# Shaping an antibody against an Mrr domain protein

The target is a bacterial restriction endonuclease type IV Mrr domain-containing protein: MIRKINREDARFVDSYNVTGNVDEETNLAAMDWQDFEHLIRELFEKEFNNTGGEVRITQASKDGGVDAVAFDLDPIRGGKIVIQAKRYTNVVGVSAVRDLYGTVMNEGATKGILVSTADYGPDAYTFAKDKPLTLLNGNNLLHLLHKHGHQAKIDLKEAKILNKG

The starting antibody Fv, numbered sequentially along each chain, is: VH: EVKLQESGPSLVKPSQTLSLTCSVTGDSVTSGDWSWIRQFPGNRLEYMGFVSQDGSTSYNPSLKSRISITRDTSKNQYYLDLNSVTTEDTAVYYCANDDYFYWGQGTTVTVSS VL: DIELTQSPATLSVTPGNSVSISCRASQSLGNSKADDFIFWYQQKSHESPRLLIKYASQLESGIPSRFSGSGSGTDFTLSINSVETEDLAVYFCQQYLGKRSTFGGGTKLEIK

The two are predicted to dock like this:
């Protein structure tokens, strides 16, 4: 089920506030998976609100893999953007990027964005080259958070210890 | 070198649950996507599903009501459970890695009374 | 799901001759040769499948150069130049677009 956010609706409801509760001591890579997903949705909602976009929050789907859908309203460059979030502690492999591209094709999107707390392997970057895919690693995620006034950290070694299992 | 090894029963009775283990060495089950694939008599291959680095799963729709793929990261293993088996589930079962396409040796499972 | 139709089902060949195996997808698997989602496997008797070709045309490390892959869109080909007796096997194509994968029905290569 896709949750639609409509700026013209006077009863618009912001169901989550994960970005408001992170700070420089919050390790994004050790964060609860559902909280991380909400963080990414909130962050991209903020990013697209400044450009007049609409962000739809998709219900987590075991089979769909779409965490958010954004619409860029530019009449020439605009389109549907699929966003996936992976809270990973190990290097993101090519299978995850291949999955994003398949989702972009299946959704009829113009672009796909993958956001991870870890970096991507060389085969993953090679696969994404010259495709409508943007791969954001942990440093990119921290930068984007900082752009919107939020501080956090990513410590993959700490997360591996905490997530033992 | 990454190695995958299937283990479990070779004979399962109809209506029971088929349970298999894949033991992984040389890599972590928390790194990459890990799948089960089966091969029927007559060579036909069927992709069954996978578990990803974060524990999320994706299943073949034809099996979705019967299949479960889980993992135990402390043992570096992942598992297949297939419920309510029939003789049509007789196959060689492979575990595999979907990033680099490593396959296990396969384990033959016969469903028979 | 994307169905893969392999042909022929069986090939017989004299060593030294060349063969081609066809794999046709029910949907397009990409627009560029570098990003096609077709993989080719060799499976010898009593063994697990062995990856030969990835992304339609990229030869896997350690695979002899007599194997090659080509094609795009919906039509893909595995070629074996100068077949050797050790190439006796069943060959499979696989598509892996998105979260799910399907396999072709296989082609049995017999050596005359």
């Amino acid at each position: 089920m896709i949750r639609k956010i409509n700026r013209e609706d006077a009863r618009f409801v912001d169901s989550y506030n994960v970005t408001g509760n992170v700070d420089e001591e919050t390790n994004l890579a050790a964060m609860d998976w559902q909280d991380f997903e909400h963080l990414i949705r909130e962050l991209f909602e903020k990013e697209f609100n400044n450009t007049g976009g609409e962000v739809r929050i998709t219900q987590a789907s075991k089979d769909g893999g779409v965490d958010a859908v954004a619409f860029d309203l530019d009449p020439i460059r605009g389109g549907k953007i699929v966003i996936q979030a992976k809270r990973y502690t190990n290097v993101v492999g090519v299978s995850a990027v291949r999955d994003l591209y398949g989702t972009v094709m299946n959704e009829g999107a113009t672009k796909g964005i993958l956001v991870s707390t870890a970096d991507y392997g060389p085969d993953a970057y090679t696969f994404a080259k010259d495709k409508p895919l943007t791969l954001l690693n942990g440093n990119n995620l921290l930068h984007l958070l900082h752009k919107h006034g939020h501080q956090a950290k990513i410590d993959l070694k700490e997360a591996k210890i905490l997530n033992k299992g | 070198e990454v190695k995958l090894q299937e283990s479990g029963p070779s004979l399962v009775k109809p209506s029971q649950t088929l349970s298999l283990t894949c033991s992984v060495t040389g890599d972590s089950v928390t790194s990459g996507d890990w799948s089960w694939i089966r091969q029927f008599p007559g060579n036909r291959l069927e992709y069954m599903g996978f578990v990803s680095q974060d524990g999320s799963t994706s299943y073949n729709p034809s099996l979705k009501s019967r299949i479960s793929i889980t993992r135990d990261t402390s043992k570096n293993q992942y598992y297949l459970d297939l419920n309510s088996v029939t003789t049509e589930d007789t196959a060689v079962y492979y575990c595999a890695n979907d990033d680099y396409f490593y396959w296990g040796q396969g384990t033959t499972v016969t469903v028979s009374s | 799901d994307i169905e893969l139709t392999q042909s022929p089902a069986t090939l017989s060949v004299t060593p030294g001759n060349s063969v081609s195996i066809s794999c046709r997808a029910s949907q397009s698997l990409g627009n560029s040769k570098a990003d096609d989602f077709i993989f080719w496997y060799q499976q010898k008797s009593h063994e697990s499948p062995r990856l030969l070709i990835k992304y339609a045309s990229q030869l896997e490390s350690g695979i002899p150069s007599r194997f090659s892959g080509s094609g795009s869109g919906t039509d893909f080909t595995l070629s074996i130049n100068s077949v050797e007796t050790e190439d006796l096997a069943v060959y499979f194509c696989q598509q892996y677009l998105g979260k799910r994968s399907t396999f072709g029905g296989g082609t049995k290569l017999e050596i005359k």

However plausible, the structures and binding effects described here are computed, not measured.

## The heavy-chain loops near target Tyr88

Should you prioritize heavy-chain p.Gln53Trp/p.Thr57Gln with light-chain p.Asp35Trp? Heavy-chain Gln53 touches target Tyr88 and Asn90, heavy-chain Thr57 has no steady contact, and light-chain Asp35 hydrogen-bonds to target Tyr101. No, predicted binding falls sharply, and no reliable bound arrangement emerges. The tryptophans may be too bulky to replace these polar contacts.

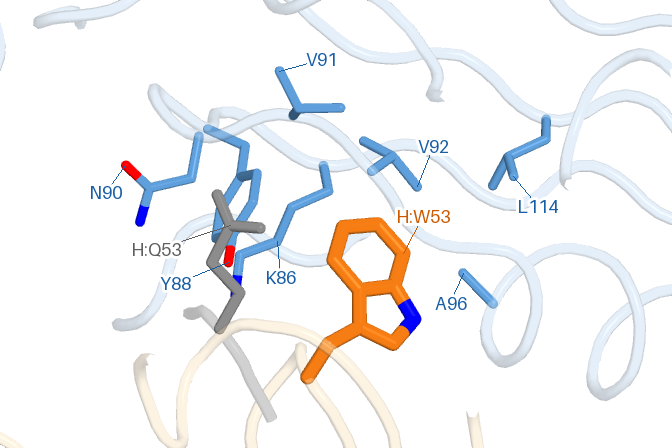
Heavy-chain p.Gln53Trp, old side chain gray and new orange, with target residues including Tyr88 and Asn90 in blue. Only one of the repeated predictions is pictured each time, with dashes for its possible hydrogen bonds; the text goes by what most predictions agree on, which may be fewer bonds.

Should you expect heavy-chain p.Asp54Gly/p.Phe101Leu with light-chain p.Tyr96Ser to boost binding? Heavy-chain Asp54 rests on target Tyr88, while heavy-chain Phe101 grazes target Arg98 and light-chain Tyr96 lies against it. No, expect a steep decline, with the antibody's placement uncertain. Shrinking all three side chains probably removes supporting surface.

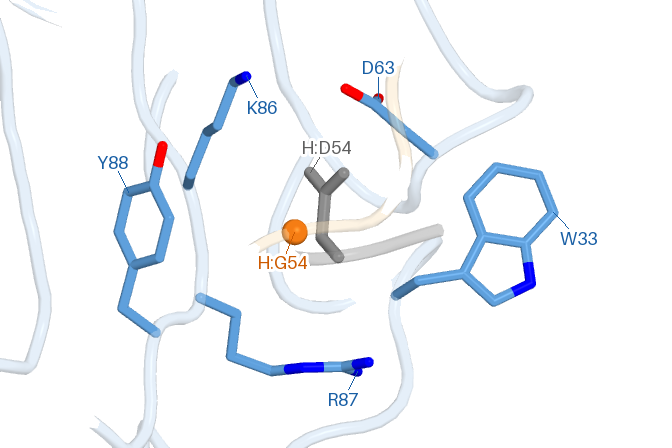
Heavy-chain p.Asp54Gly near target Arg87 and Tyr88.

## The light-chain loops along the target's Arg98 helix

Would you expect heavy-chain p.Ser31Gly with light-chain p.Leu97Phe/p.Gly98Leu to loosen the hold? Heavy-chain Ser31 touches target Asn90, light-chain Leu97 meets target Gly102, and light-chain Gly98 skims the same helix. No, the predicted hold tightens, and this variant becomes the running best. Light-chain Phe97 stays on target Gly102, and light-chain Leu98 covers target Gly102, Thr103 and Asn106. That added coverage plausibly helps, although heavy-chain contacts also shift, with its Gln53 trading target Asn90 for Gly93.

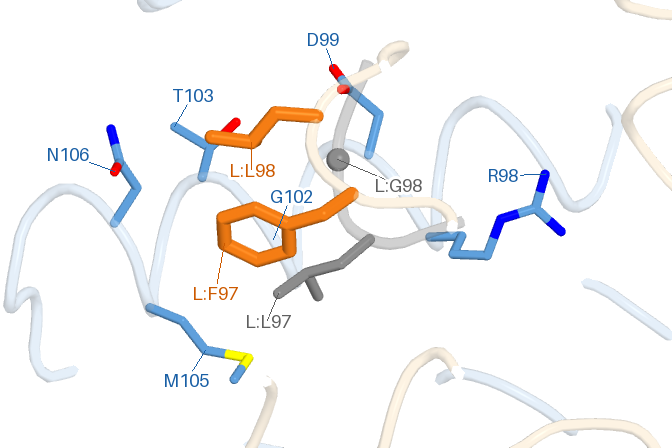
Light-chain p.Leu97Phe/p.Gly98Leu near target Gly102, Thr103 and Asn106.

Is the variant with heavy-chain p.Ser58Thr and light-chain p.Ser32Gly/p.Tyr96Asp predicted to bind less well than the running best? Neither serine steadily contacts the target, and light-chain Tyr96 now only brushes target Ser95 and Arg98. No, it is predicted to bind better, and all three mutations carry forward. Light-chain Asp96 forms a salt bridge with target Arg98, and light-chain Asp36 settles against target Tyr101 and Phe127. Charge pairing is a likely contributor, though its effect is not isolated.

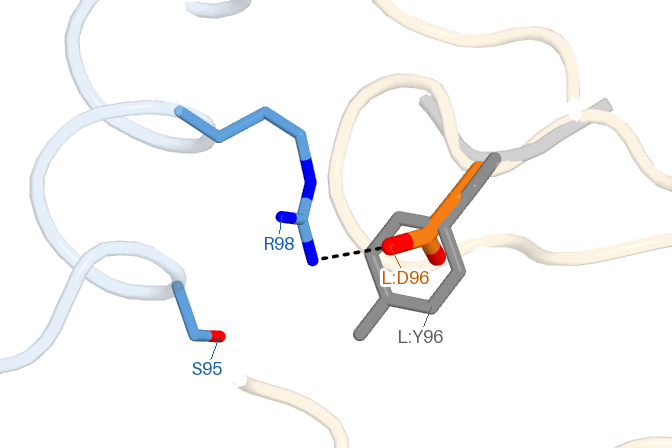
Light-chain p.Tyr96Asp near target Ser95 and Arg98.

## The polar contacts around target Ser95

Does heavy-chain p.Gly31Leu/p.Asp99Gln with light-chain p.Gly30Tyr weaken modelled binding? Both glycines make only glancing contact, but heavy-chain Asp99 hydrogen-bonds to the backbone of target Val94 and Ser95. Yes, predicted binding is far weaker, with no convincing docking. Aspartate suits the exposed backbone amides at a helix's start, which longer, neutral glutamine may fit poorly.

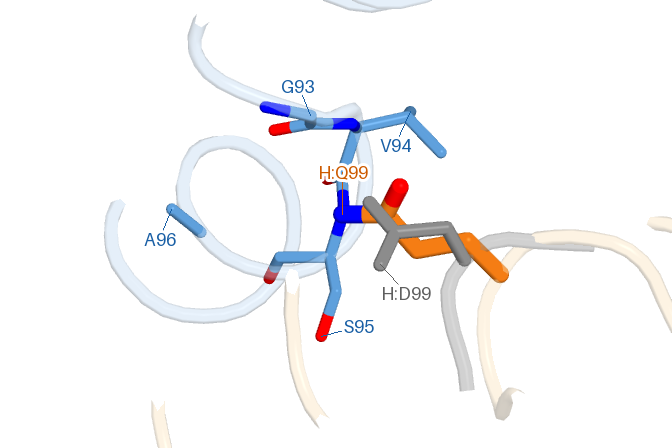
Heavy-chain p.Asp99Gln, overlaid on the running best's pose, near target Val94 and Ser95.

Is heavy-chain p.Asp98Glu with light-chain p.Gly30Met/p.Phe39Tyr worth prioritizing? Heavy-chain Asp98 hydrogen-bonds through its backbone to target Arg98, which light-chain Phe39 also touches, and light-chain Gly30 grazes target Met105. Not particularly, as predicted binding is about the same and the running best stays. Heavy-chain Glu98 keeps the backbone bond and light-chain Met30 leans on target Met105, but light-chain Asp96 loses its salt bridge. Gains and losses may cancel.

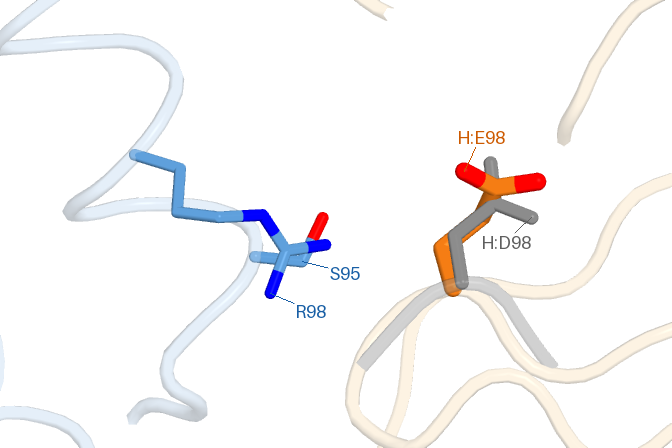
Heavy-chain p.Asp98Glu near target Ser95 and Arg98.

Should you expect a boost from heavy-chain p.Asp33Leu/p.Gln53Trp with light-chain p.Gly32Val? Heavy-chain Asp33 hydrogen-bonds to target Ser95, and heavy-chain Gln53 to the backbone of target Val91 and Gly93, while light-chain Gly32 brushes target Met105. No, expect a large decline and an ill-defined complex. Leucine's side chain cannot hydrogen-bond, and tryptophan again may not fit where glutamine does.

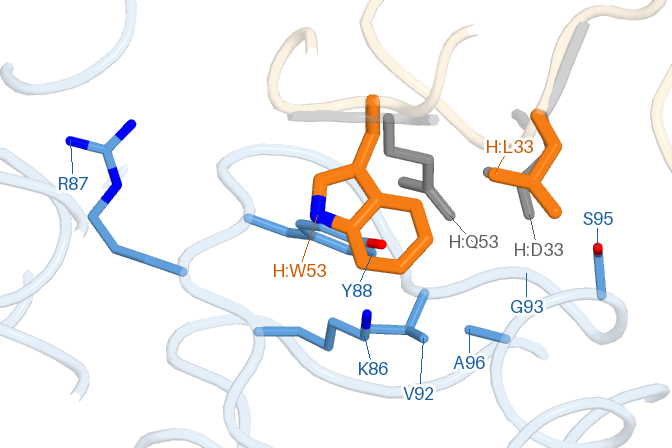
Heavy-chain p.Asp33Leu/p.Gln53Trp, overlaid on the running best's pose, near target Tyr88, Gly93 and Ser95.

Would you expect heavy-chain p.Gly31Ser with light-chain p.Leu29Asn/p.Lys99Arg to loosen the hold? The first two positions scarcely reach the target, while light-chain Lys99 hydrogen-bonds to target Ser95 near the like-charged target Arg98. No, the modelled hold is essentially unchanged, and the mutations are not kept. Light-chain Arg99 meets target Asp99, and heavy-chain Asp33 loses its hydrogen bond. Keeping a long, positive side chain may make the swap tolerable.

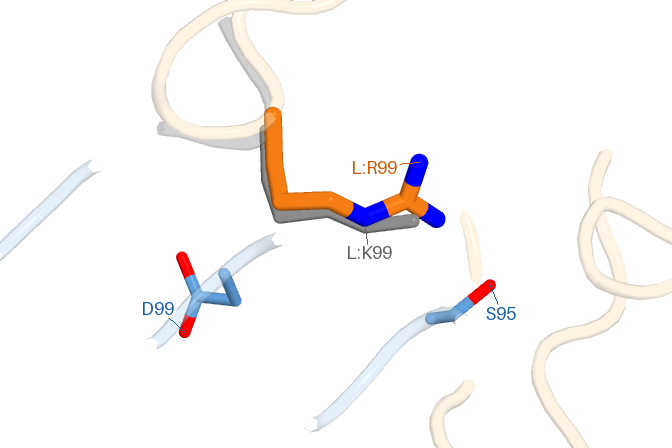
Light-chain p.Lys99Arg near target Ser95 and Asp99.

## The third heavy-chain loop and the first light-chain loop

Is the variant with heavy-chain p.Asp99Ser/p.Tyr100His and light-chain p.Asp36Tyr expected to bind less well? Heavy-chain Asp99 grips the helix start, heavy-chain Tyr100 grazes target Asp123, and light-chain Asp36 forms a salt bridge with target Lys131. Yes, it is predicted to bind far less well. Heavy-chain Ser99 loses the backbone hydrogen bonds, and light-chain Tyr36 keeps contact but cannot pair charges. Either loss could matter.

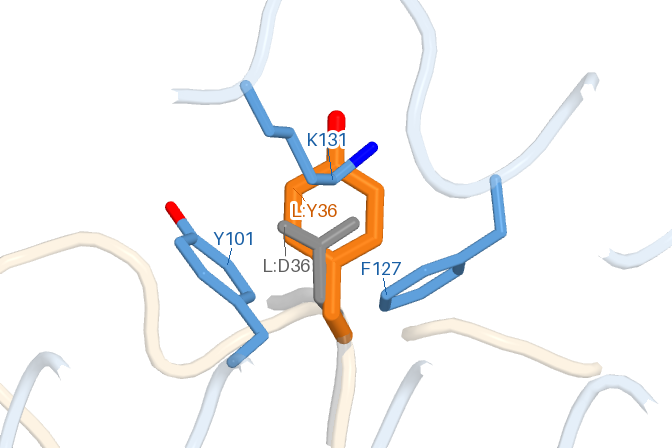
Light-chain p.Asp36Tyr near target Tyr101, Phe127 and Lys131.

Does heavy-chain p.Asp54His/p.Tyr100Trp with light-chain p.Asp36Thr weaken predicted binding? In that order, the original residues rest on target Tyr88, skim target Asp123 and pair with target Lys131. Yes, computed binding drops greatly. No dependable structure shows why, but removing two acidic side chains is a possible cause.

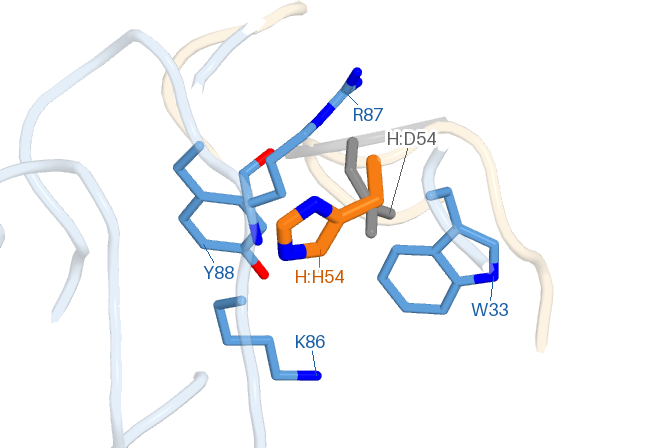
Heavy-chain p.Asp54His, overlaid on the running best's pose, near target Arg87 and Tyr88.

Should you prioritize heavy-chain p.Asp98Ile/p.Tyr100Phe with light-chain p.Leu29Ile? The backbone of heavy-chain Asp98 bonds to target Arg98, while the others lightly touch target Asp123 and Met105, respectively. No, predicted binding falls steeply, leaving the placement unresolved. Branched, nonpolar isoleucine might distort the heavy-chain loop where glutamate is tolerated.

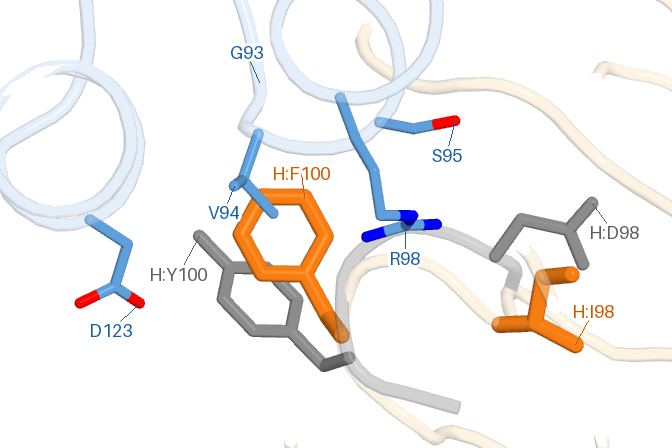
Heavy-chain p.Asp98Ile/p.Tyr100Phe, overlaid on the running best's pose, near target Ser95, Arg98 and Asp123.

Should you expect a boost from heavy-chain p.Ser52Ala/p.Asp98Asn with light-chain p.Gly32Asn? Heavy-chain Ser52 brushes target Tyr88, heavy-chain Asp98 bonds to target Arg98, and light-chain Gly32 skims target Met105. No, expect a decline. Heavy-chain Asn98 loses the backbone bond, and heavy-chain Asp33 leaves target Ser95. Since asparagine nearly matches aspartate in shape, negative charge may matter here, though the other mutations could contribute.

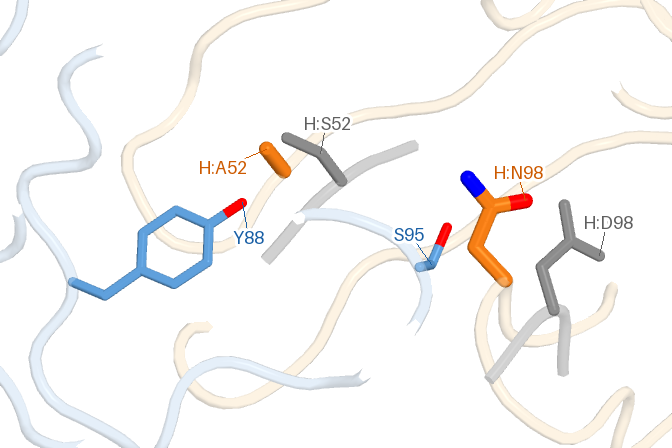
Heavy-chain p.Ser52Ala/p.Asp98Asn near target Tyr88 and Ser95.

Would you expect heavy-chain p.Asp98Leu/p.Phe101Leu with light-chain p.Phe37Arg to loosen the hold? All three original residues contact target Arg98, and light-chain Phe37 also covers target Tyr101, Gly102 and Met105. Yes, the predicted hold loosens greatly, and the bound geometry is uncertain. Removing an acid and adding a positive charge beside target Arg98 could cause repulsion, compounding the loss of aromatic surface.

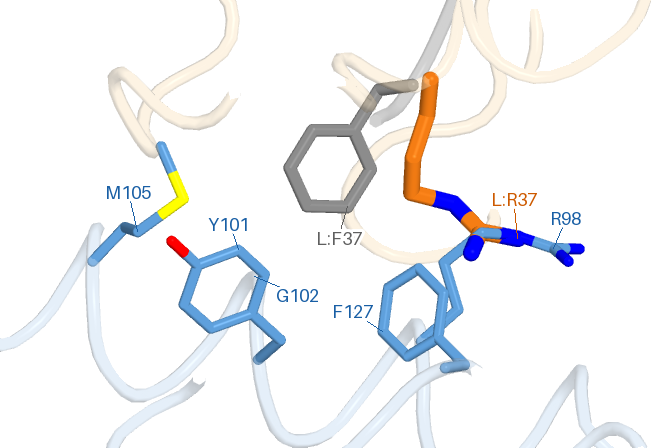
Light-chain p.Phe37Arg, overlaid on the running best's pose, near target Arg98, Tyr101 and Met105.

Is the variant with heavy-chain p.Asp99Gly and light-chain p.Asn31Asp/p.Asp36Glu predicted to bind less well? Heavy-chain Asp99 bonds to the helix start, light-chain Asn31 to the backbone of target Met105, and light-chain Asp36 pairs with target Lys131. Yes, modelled binding is much poorer. Light-chain Glu36 preserves the salt bridge, but both other positions lose their hydrogen bonds, making them the likelier cause.

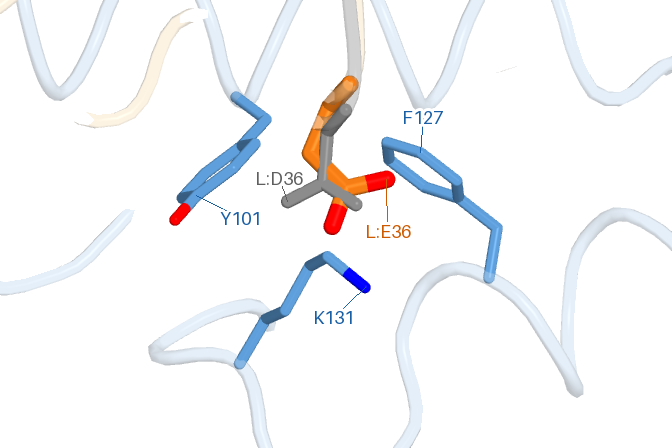
Light-chain p.Asp36Glu near target Tyr101, Phe127 and Lys131.

## The edges at target Asn90 and Asn106

Does heavy-chain p.Thr30Ser/p.Ser52Gly with light-chain p.Phe97Lys weaken computed binding? Heavy-chain Thr30 hydrogen-bonds to target Asn90, heavy-chain Ser52 grazes target Tyr88, and light-chain Phe97 lies across target Gly102, Met105 and Asn106. Yes, predicted binding weakens severely, without a trustworthy fit. Charged, flexible lysine probably substitutes poorly for a flat ring on this helix face.

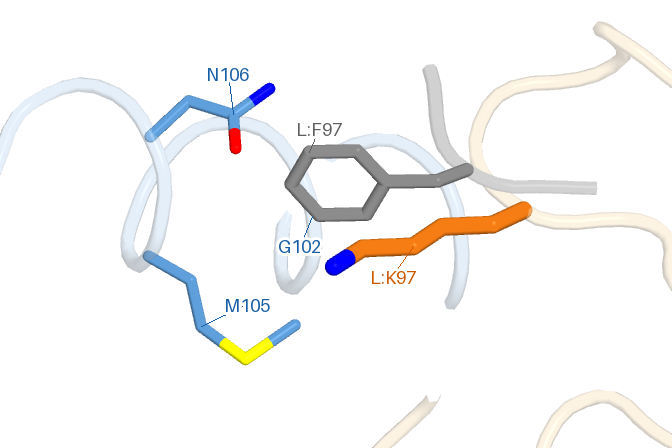
Light-chain p.Phe97Lys near target Gly102, Met105 and Asn106.

## The whole interface

The best design overall carries heavy-chain p.Ser31Gly/p.Ser58Thr and light-chain p.Ser32Gly/p.Tyr96Asp/p.Leu97Phe/p.Gly98Leu. It is predicted to bind far better than the start, with moderate confidence in its interface.

Its sequence is: VH: EVKLQESGPSLVKPSQTLSLTCSVTGDSVTGGDWSWIRQFPGNRLEYMGFVSQDGSTTYNPSLKSRISITRDTSKNQYYLDLNSVTTEDTAVYYCANDDYFYWGQGTTVTVSS VL: DIELTQSPATLSVTPGNSVSISCRASQSLGNGKADDFIFWYQQKSHESPRLLIKYASQLESGIPSRFSGSGSGTDFTLSINSVETEDLAVYFCQQDFLKRSTFGGGTKLEIK

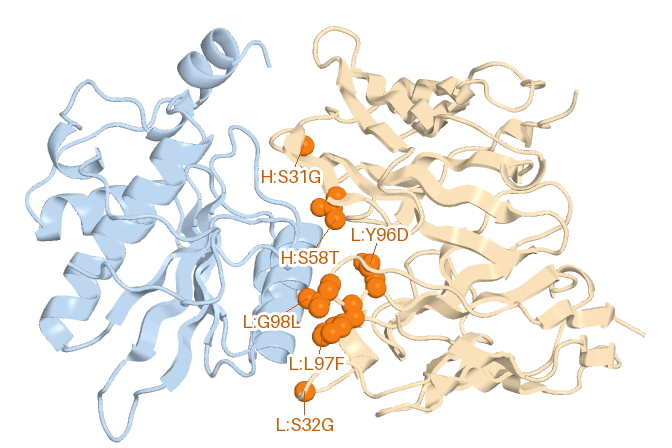
The final complex, target pale blue and antibody pale orange, with side chains that differ from the start as orange spheres.

Because mutations come in groups, each position's role is an inference. Along the target helix, the predictions favor nonpolar cover from light-chain Phe37, Phe97 and Leu98, with light-chain Asp96 facing target Arg98. They also favor an acid at light-chain position 36 for target Lys131, and light-chain Asn31 to bond with the backbone of target Met105.

On the heavy chain, they favor Asp99 at the target helix's start, an acid at position 98, and polar Thr30, Asp33, Gln53 and Asp54 facing the target from Tyr88 to Ser95. They disfavor trading these polar residues for bulky or nonpolar ones, shortening heavy-chain Asp99, and putting positive charges in place of light-chain Phe37 or Phe97.